The target is a DUF2642 domain-containing protein from Syntrophomonadaceae, or possibly one domain of it: MKSNKVSLWLRDDYQMLADYMVGNRVERILSLTETHIILLMEDNVIIKFSHLEDELIFDIELPPV

The starting binder is an antibody Fv: VH: EVQLQQSGPDLVKPGASVKISCKTSGYDFTRSTIHWVKQSHGKSLEWIGGILVRSGKTSYNQKFKDKATMTVDKSSSTGYMELRSLTSEDSAVYYCTRSYGWRTPFTPMNYWGQGTLVTVSS VL: DIQMTQTTSSLSASLGDRVTITCSASQGVDVSLNWYQQKPDGTVKLLIYYTDLLVSGVPSRFSGSGSGTDYSLTISNLEPEDIATYYCQQSYDLPLTFGGGTKLEIK

Structure prediction before any mutation:
């Protein structure tokens, strides 16, 4: 059960997700399966959405600099 | 500049423990995963485990679950790996690496430390 | 565990050659396949991630391809600084696993 503690971390991560997605364009869909989608954005940020343990989770990968 | 600076090298006796440090700089340490990788005798690389810095959640390769303990110190931006009950089979170079994912351990290892040679002498 | 296999452990080629290093997985790893370069001094760098994405600053002569269980790294114009051992690594499932490496030497 990922109740209040996960929700607090999700709020911080939601702001970061919005910072990288809103106003940005998808360059390529790297993978699309029944359990995840991996997006390459035009600024080389990678955003992954996955279904894990009955939850939708996401992760953000910044390009190596 | 992103940097991972490892401690060592270490010469240790069988049965002892060693704790390797991995000091990071140049990025938000809490938005990363620290991985540890073993390389025996210039051979293949073995993933020991990874620790999601923000949550402290660890994932261990089952082979190393009873050998290694990973921790982090957020205040010093430093990761640690302790190897216990050392034997000659533990003599190797150990790398710390970093990936930018902080919610899962599946992100690429995009920065590597210089490696730490651990030698277990008889 | 997903086993990663690089059947060629050592490979010699001439400067300017096109070199291809292969890697196979015991089960599908989707796009989650990375390539690392380890120089003789032990320095390790990520070259390619998600099968075919080049890390910024990696020369364009490096490229990656593959799908399912079969992947490759290609160097289109071999240069002296490319002397290294190359490892594939899957990030699809835990434990994360590496291939055995392919040592590239220049004649």
């Amino acid at each position: 059960m990922k109740s209040n503690k996960v929700s607090l971390w999700l709020r911080d991560d939601y702001q970061m997700l919005a910072d990288y997605m809103v106003g940005n364009r998808v360059e390529r869909i790297l993978s699309l399966t029944e359990t995840h989608i991996i997006l390459l954005m035009e600024d080389n940020v990678i955003i992954k959405f996955s279904h894990l343990e009955d939850e939708l989770i996401f992760d953000i990968e910044l390009p190596p600099v | 500049e992103v940097q991972l600076q490892q401690s060592g090298p270490d010469l240790v006796k069988p049965g002892a423990s060693v704790k390797i440090s991995c000091k990071t700089s140049g990025y938000d340490f809490t938005r990363s995963t620290i991985h540890w990788v073993k390389q025996s005798h210039g051979k293949s690389l073995e993933w020991i485990g990874g620790i999601l810095v923000r949550s402290g959640k660890t994932s261990y390769n089952q082979k190393f679950k009873d050998k290694a303990t990973m921790t982090v110190d957020k205040s010093s931006s430093t990761g640690y790996m302790e190897l216990r009950s050392l034997t000659s089979e533990d003599s190797a170079v150990y790398y710390c690496t970093r990936s930018y994912g902080w919610r899962t351990p599946f992100t690429p290892m995009n920065y590597w430390g210089q490696g730490t040679l651990v030698t277990v002498s008889s | 565990d997903i086993q990663m296999t690089q059947t060629t452990s050592s490979l010699s080629a001439s400067l300017g050659d096109r070199v291809t290093i292969t890697c196979s997985a015991s089960q599908g790893v989707d796009v989650s396949l990375n390539w690392y370069q380890q120089k003789p001094d032990g320095t390790v760098k990520l070259l390619i991630y998600y099968t075919d994405l080049l890390v910024s600053g990696v020369p364009s002569r490096f490229s990656g391809s593959g799908s399912g269980t079969d992947y490759s790294l290609t160097i289109s114009n071999l240069e002296p600084e490319d002397i290294a051992t190359y490892y594939c690594q899957q990030s699809y499932d835990l434990p994360l696993t590496f291939g055995g490496g392919t040592k590239l030497e220049i004649k």

Heavy- and light-chain residues carry the prefixes H: and L:, and target residues have none. Numbering runs sequentially along each chain. All structures and binding outcomes here are computed predictions, not measurements.

The site spans a helix, several strands and the target's tail. The heavy chain meets the helix at D12, D13 and M16, and its CDR-H3 loop follows the strand through F58 to E61. The light chain covers a hydrophobic patch made of L30, I38, L40 and I46, and reaches P64 in the tail. Each mutant is built on the running best, initially the starting design.

Swapped into the starting design, H:R103N is predicted to boost binding, and becomes the running best. In CDR-H3, the arginine forms a salt bridge with D13 and lies against F58. Asparagine hydrogen-bonds to D13 instead, keeps a bond to the F58 backbone, and adds one from its own backbone to D59. The shorter residue may seat the loop better along the strand.

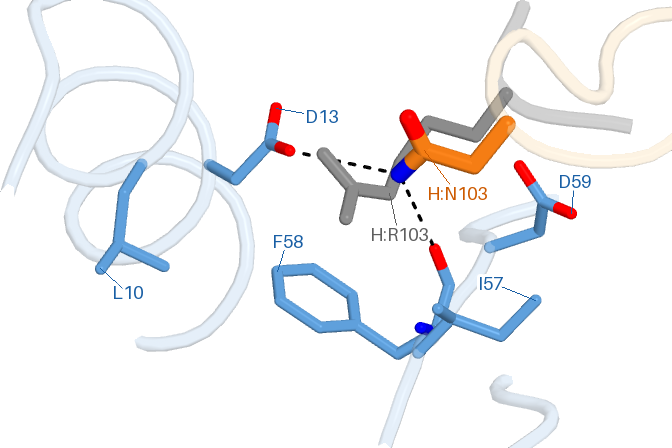
H:R103N near L10, D13, I57, F58 and D59, with the old side chain gray, the new one orange and target residues blue. These views use one predicted model apiece and draw its polar contacts as dashes; the text follows the consensus of the predictions, so the two can differ.

The H:S55D and H:T104G mutant is predicted to associate less readily than the running best, and is set aside. In CDR-H2, aspartate gives up the serine's contact with W9. In CDR-H3, glycine keeps the backbone bond to D59 but has no side chain to touch I57 or bond to D59. Either loss could be responsible.

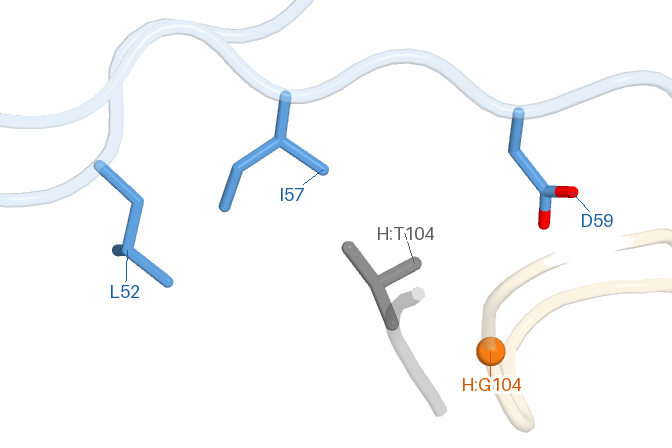
H:T104G beside L52, I57 and D59.

The predicted effect of L:L53F on binding is strongly detrimental, so leucine stays. This CDR-L2 leucine rests against L40. Phenylalanine may be too bulky for the space, but the mutant yields no reliable bound structure in which to check that idea.

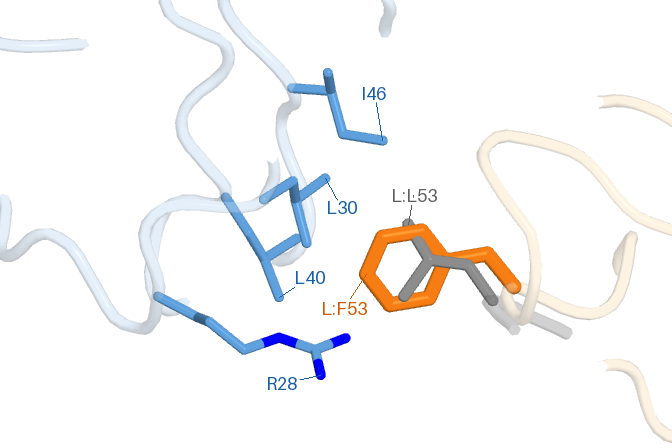
L:L53F with R28, L30, L40 and I46.

Engineered into the running best, L:V31P loosens modelled binding and is dropped. The CDR-L1 valine touches L30, while proline also reaches S31 and I38. However, neighboring L:D30 loses its hydrogen bond to S31. Proline restricts the backbone, which may cost more here than the extra packing returns.

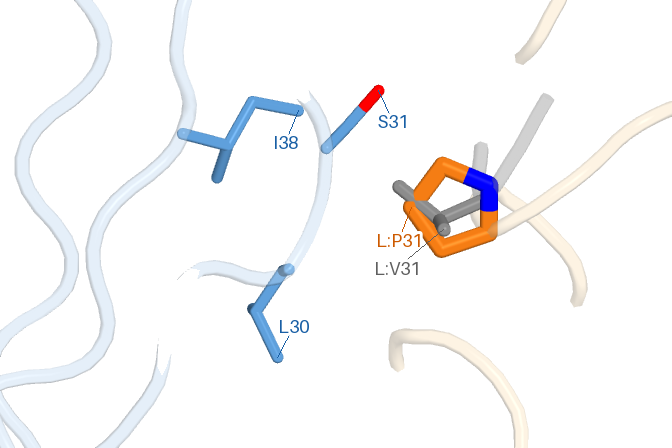
L:V31P against L30, S31 and I38.

For the H:N103Y mutant, predicted binding persists about unchanged, and asparagine is retained. Tyrosine keeps the bonds to D13 and D59, and trades the bond to the F58 backbone for packing against D13 and F58. Next door, H:W102 lets go of D13, so gains and losses may cancel.

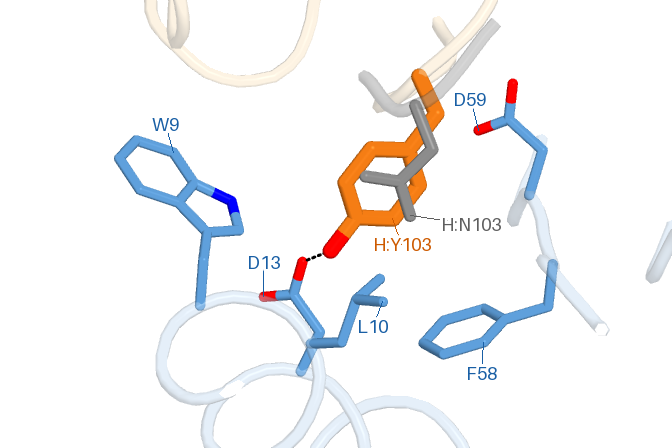
H:N103Y among W9, L10, D13, F58 and D59.

As a result of H:N103R and H:N110T together, computed affinity is neither clearly gained nor lost, and the running best stands. Arginine restores the D13 salt bridge but lacks the bond to the F58 backbone. Further along CDR-H3, threonine touches P64 as asparagine does. A neutral pair can hide opposing effects, so this does not show that each mutation is neutral.

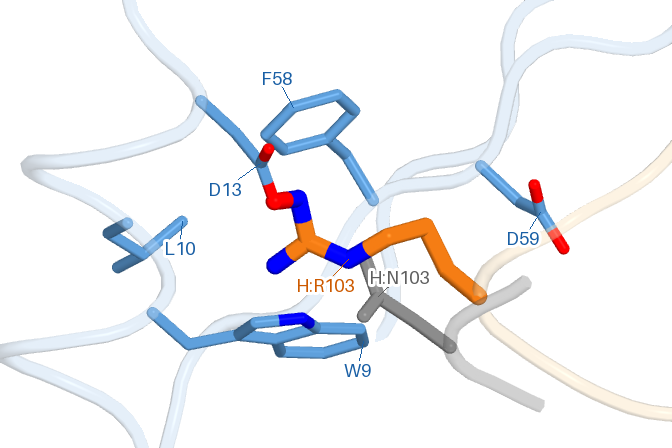
H:N103R with W9, L10, D13, F58 and D59.

Swapped into the running best, H:F106L and L:S32E are predicted to boost binding, and both are carried forward. In CDR-L1, serine has no lasting target contact, whereas the longer, negative glutamate forms a salt bridge with K48, hydrogen-bonds to H36 and leans on I38. In CDR-H3, phenylalanine only grazes K48, while leucine bonds to it through its backbone. Engaging K48 plausibly helps, though neither mutation is tested alone. Elsewhere, H:K57 pairs with E53 and H:R98 with E61, while H:N103 loses its bond to D13.

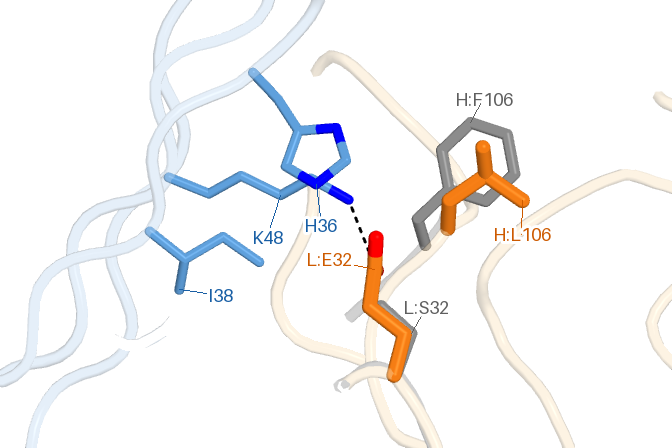
L:S32E and H:F106L around H36, I38 and K48.

The H:W102M mutant is expected to associate less readily than the running best, and is discarded. This CDR-H3 tryptophan spans helix and strand, touching D13, M16 and F58 through I60, and hydrogen-bonds to D13. Methionine retains only the M16 contact and the backbone bond to D59. Hydrophobicity alone apparently cannot replace a broad ring that also donates a hydrogen bond.

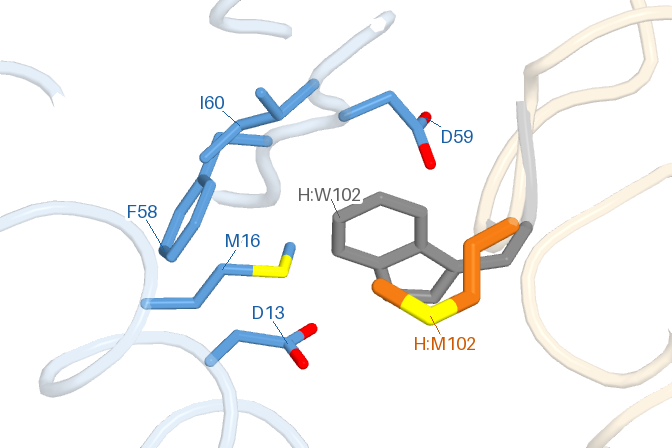
H:W102M amid D13, M16, F58, D59 and I60.

The joint effect of H:R31A and L:L53M on modelled binding is severely detrimental, and neither is kept. In CDR-H1, alanine forfeits the arginine's salt bridge with D13 and its contact with M16. Methionine touches L40, whereas the leucine now sits against L30. The salt bridges to E53 and E61 also vanish. Losing the hold on the helix is a reasonable explanation, but methionine may share the blame.

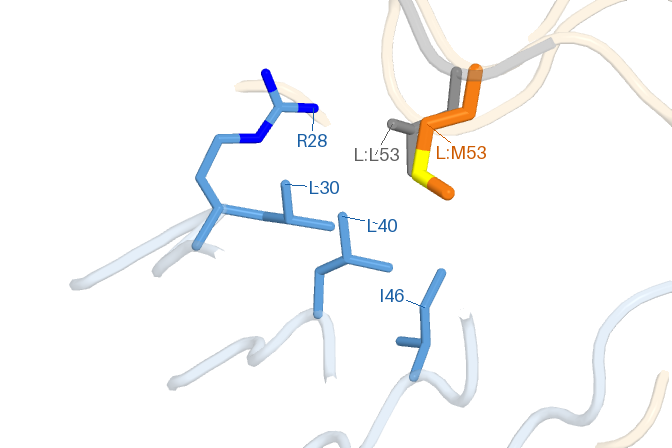
L:L53M near R28, L30, L40 and I46.

Engineered alone into the running best, H:N103R greatly loosens predicted binding, so asparagine remains. Arginine gains a salt bridge with D13 but gives up the I57 contact and the bond to the F58 backbone. Meanwhile H:R31 loses its own bridge to D13, and those to E53 and E61 disappear. The new charge may simply displace an existing partner of D13 while weakening the fit along the strand.

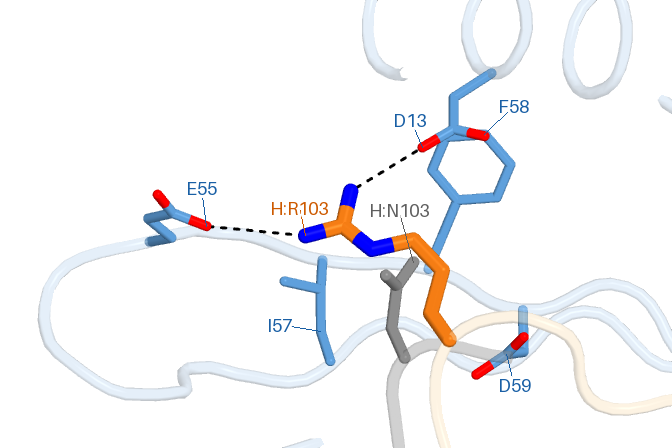
H:N103R beside D13, E55, I57, F58 and D59.

For the H:Y100N and L:Y49I mutant, computed binding deteriorates, and both tyrosines stay. In CDR-H3, H:Y100 covers I46 and D59 through E61, but asparagine reaches only E61. The framework residue L:Y49 also lies on I46, which isoleucine merely brushes. Both mutations remove aromatic surface near I46, and their costs cannot be separated.

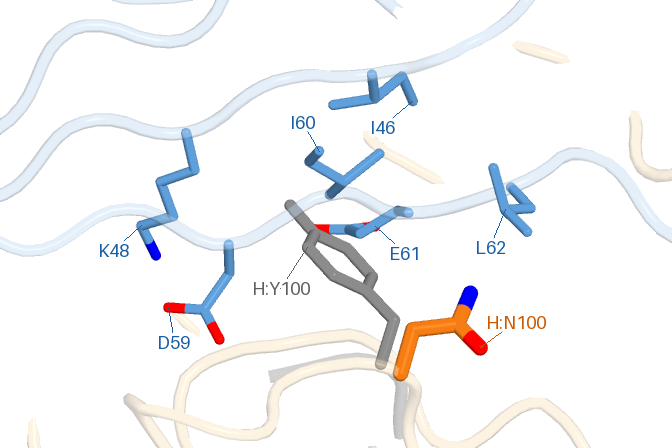
H:Y100N with I46, K48, D59, I60, E61 and L62.

As a result of H:R54G and H:N103D, much predicted affinity is lost, and the pair is rejected. Glycine removes the CDR-H2 arginine's contact with W9 and its salt bridge with D13. Aspartate resembles asparagine in shape, but its side chain cannot donate a hydrogen bond to the F58 backbone, and it brings negative charge close to D59. Both changes probably suit this acidic surface poorly.

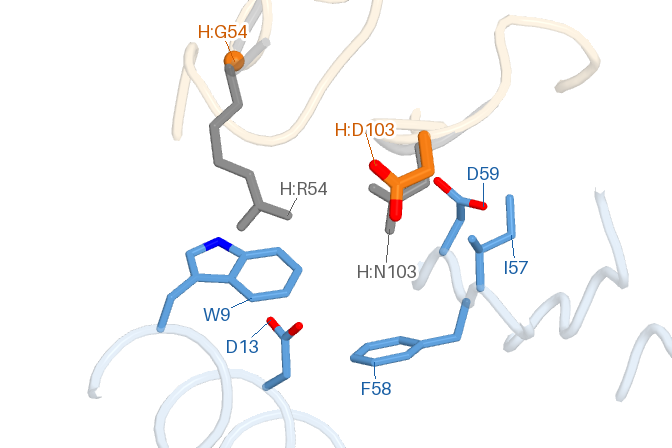
H:N103D and H:R54G near W9, D13, I57, F58 and D59.

Swapped into the running best, H:R54D impairs modelled binding and is not adopted. Aspartate holds neither W9 nor D13, and H:W102 stops packing against D13. This fits a preference for positive charge opposite the acidic face of the helix.

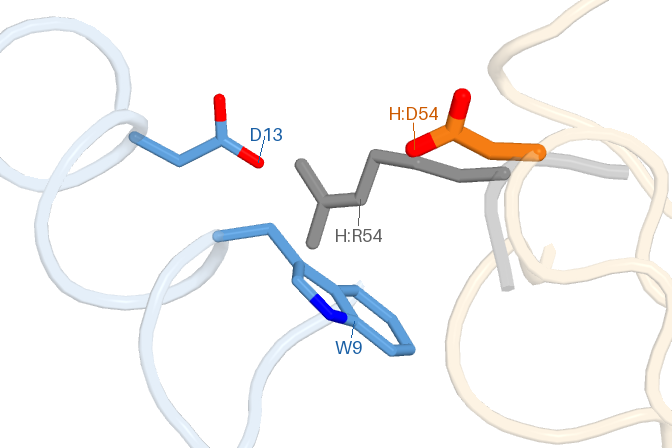
H:R54D with W9 and D13.

The H:R54K mutant is predicted to associate less readily than the running best, so arginine stays. Lysine keeps the charge, yet only skims D13 and loses W9. Charge alone therefore seems insufficient: arginine's longer reach and flat guanidinium group may let it engage both residues at once.

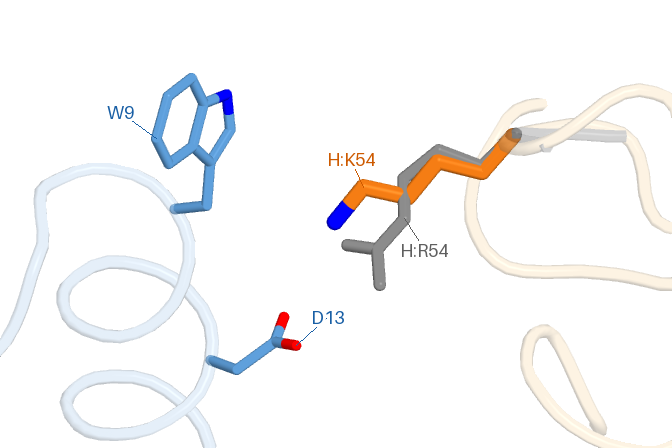
H:R54K with W9 and D13.

The predicted effect of H:N110T on binding is favorable, and it is kept. Asparagine here hydrogen-bonds to E61, whereas threonine, with its methyl group, settles against P64. H:Y100, H:T104 and H:T107 gain packing with L62, D59 and E61 respectively, while the salt bridges to E53 and E61 are lost. A closer fit along strand and tail may outweigh those bridges. In the earlier pairing, H:N103R may have masked this benefit, although the background was different.

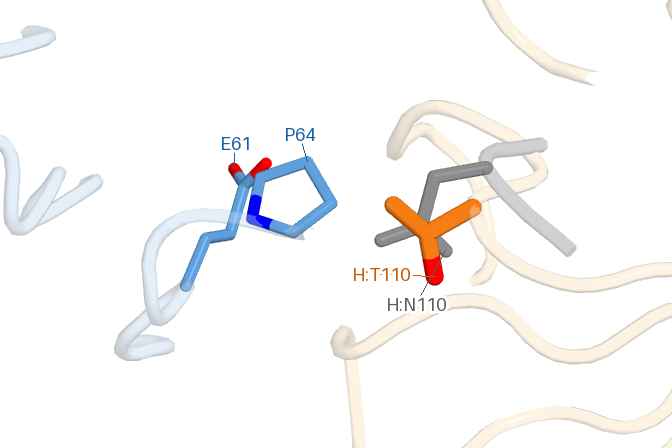
H:N110T beside E61 and P64.

The overall best design carries H:R103N, H:F106L, H:N110T and L:S32E: VH: EVQLQQSGPDLVKPGASVKISCKTSGYDFTRSTIHWVKQSHGKSLEWIGGILVRSGKTSYNQKFKDKATMTVDKSSSTGYMELRSLTSEDSAVYYCTRSYGWNTPLTPMTYWGQGTLVTVSS VL: DIQMTQTTSSLSASLGDRVTITCSASQGVDVELNWYQQKPDGTVKLLIYYTDLLVSGVPSRFSGSGSGTDYSLTISNLEPEDIATYYCQQSYDLPLTFGGGTKLEIK

It is predicted to bind far better than the starting design, and its interface is modelled with confidence.

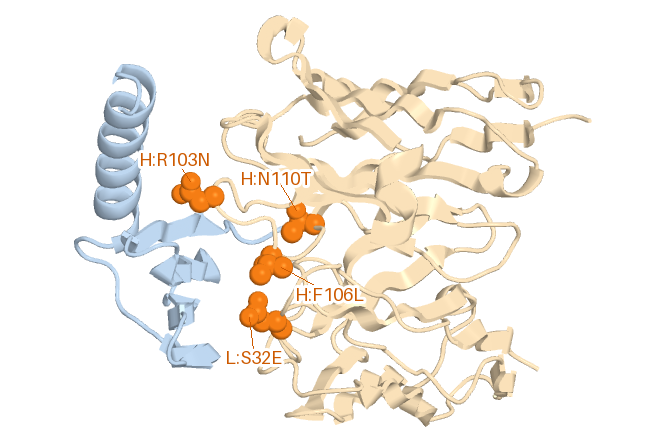
The whole final complex, with the target pale blue, the binder pale orange and side chains that differ from the start as orange spheres.

At the helix, the predictions favor arginine at H:54 facing W9 and D13, and tryptophan at H:102 reaching across to the strand. Arginine at H:31 probably helps too, though it is changed only in a pair. Along the strand and tail, they favor a neutral residue at H:103, with asparagine and tyrosine about equal, and threonine at H:110 against P64. Paired mutations support glutamate at L:32 with leucine at H:106 around K48, and suggest keeping threonine at H:104 and tyrosines at H:100 and L:49. Over the hydrophobic patch, the modest aliphatic side chains of L:V31 and L:L53 are preferred.

The predictions argue against phenylalanine at L:53, proline at L:31, arginine at H:103, lysine in place of H:R54, and new acidic side chains facing D13 or D59. They favor a salt bridge when it fits with the surrounding packing and backbone hydrogen bonds, so judge each new contact by what its neighbors give up.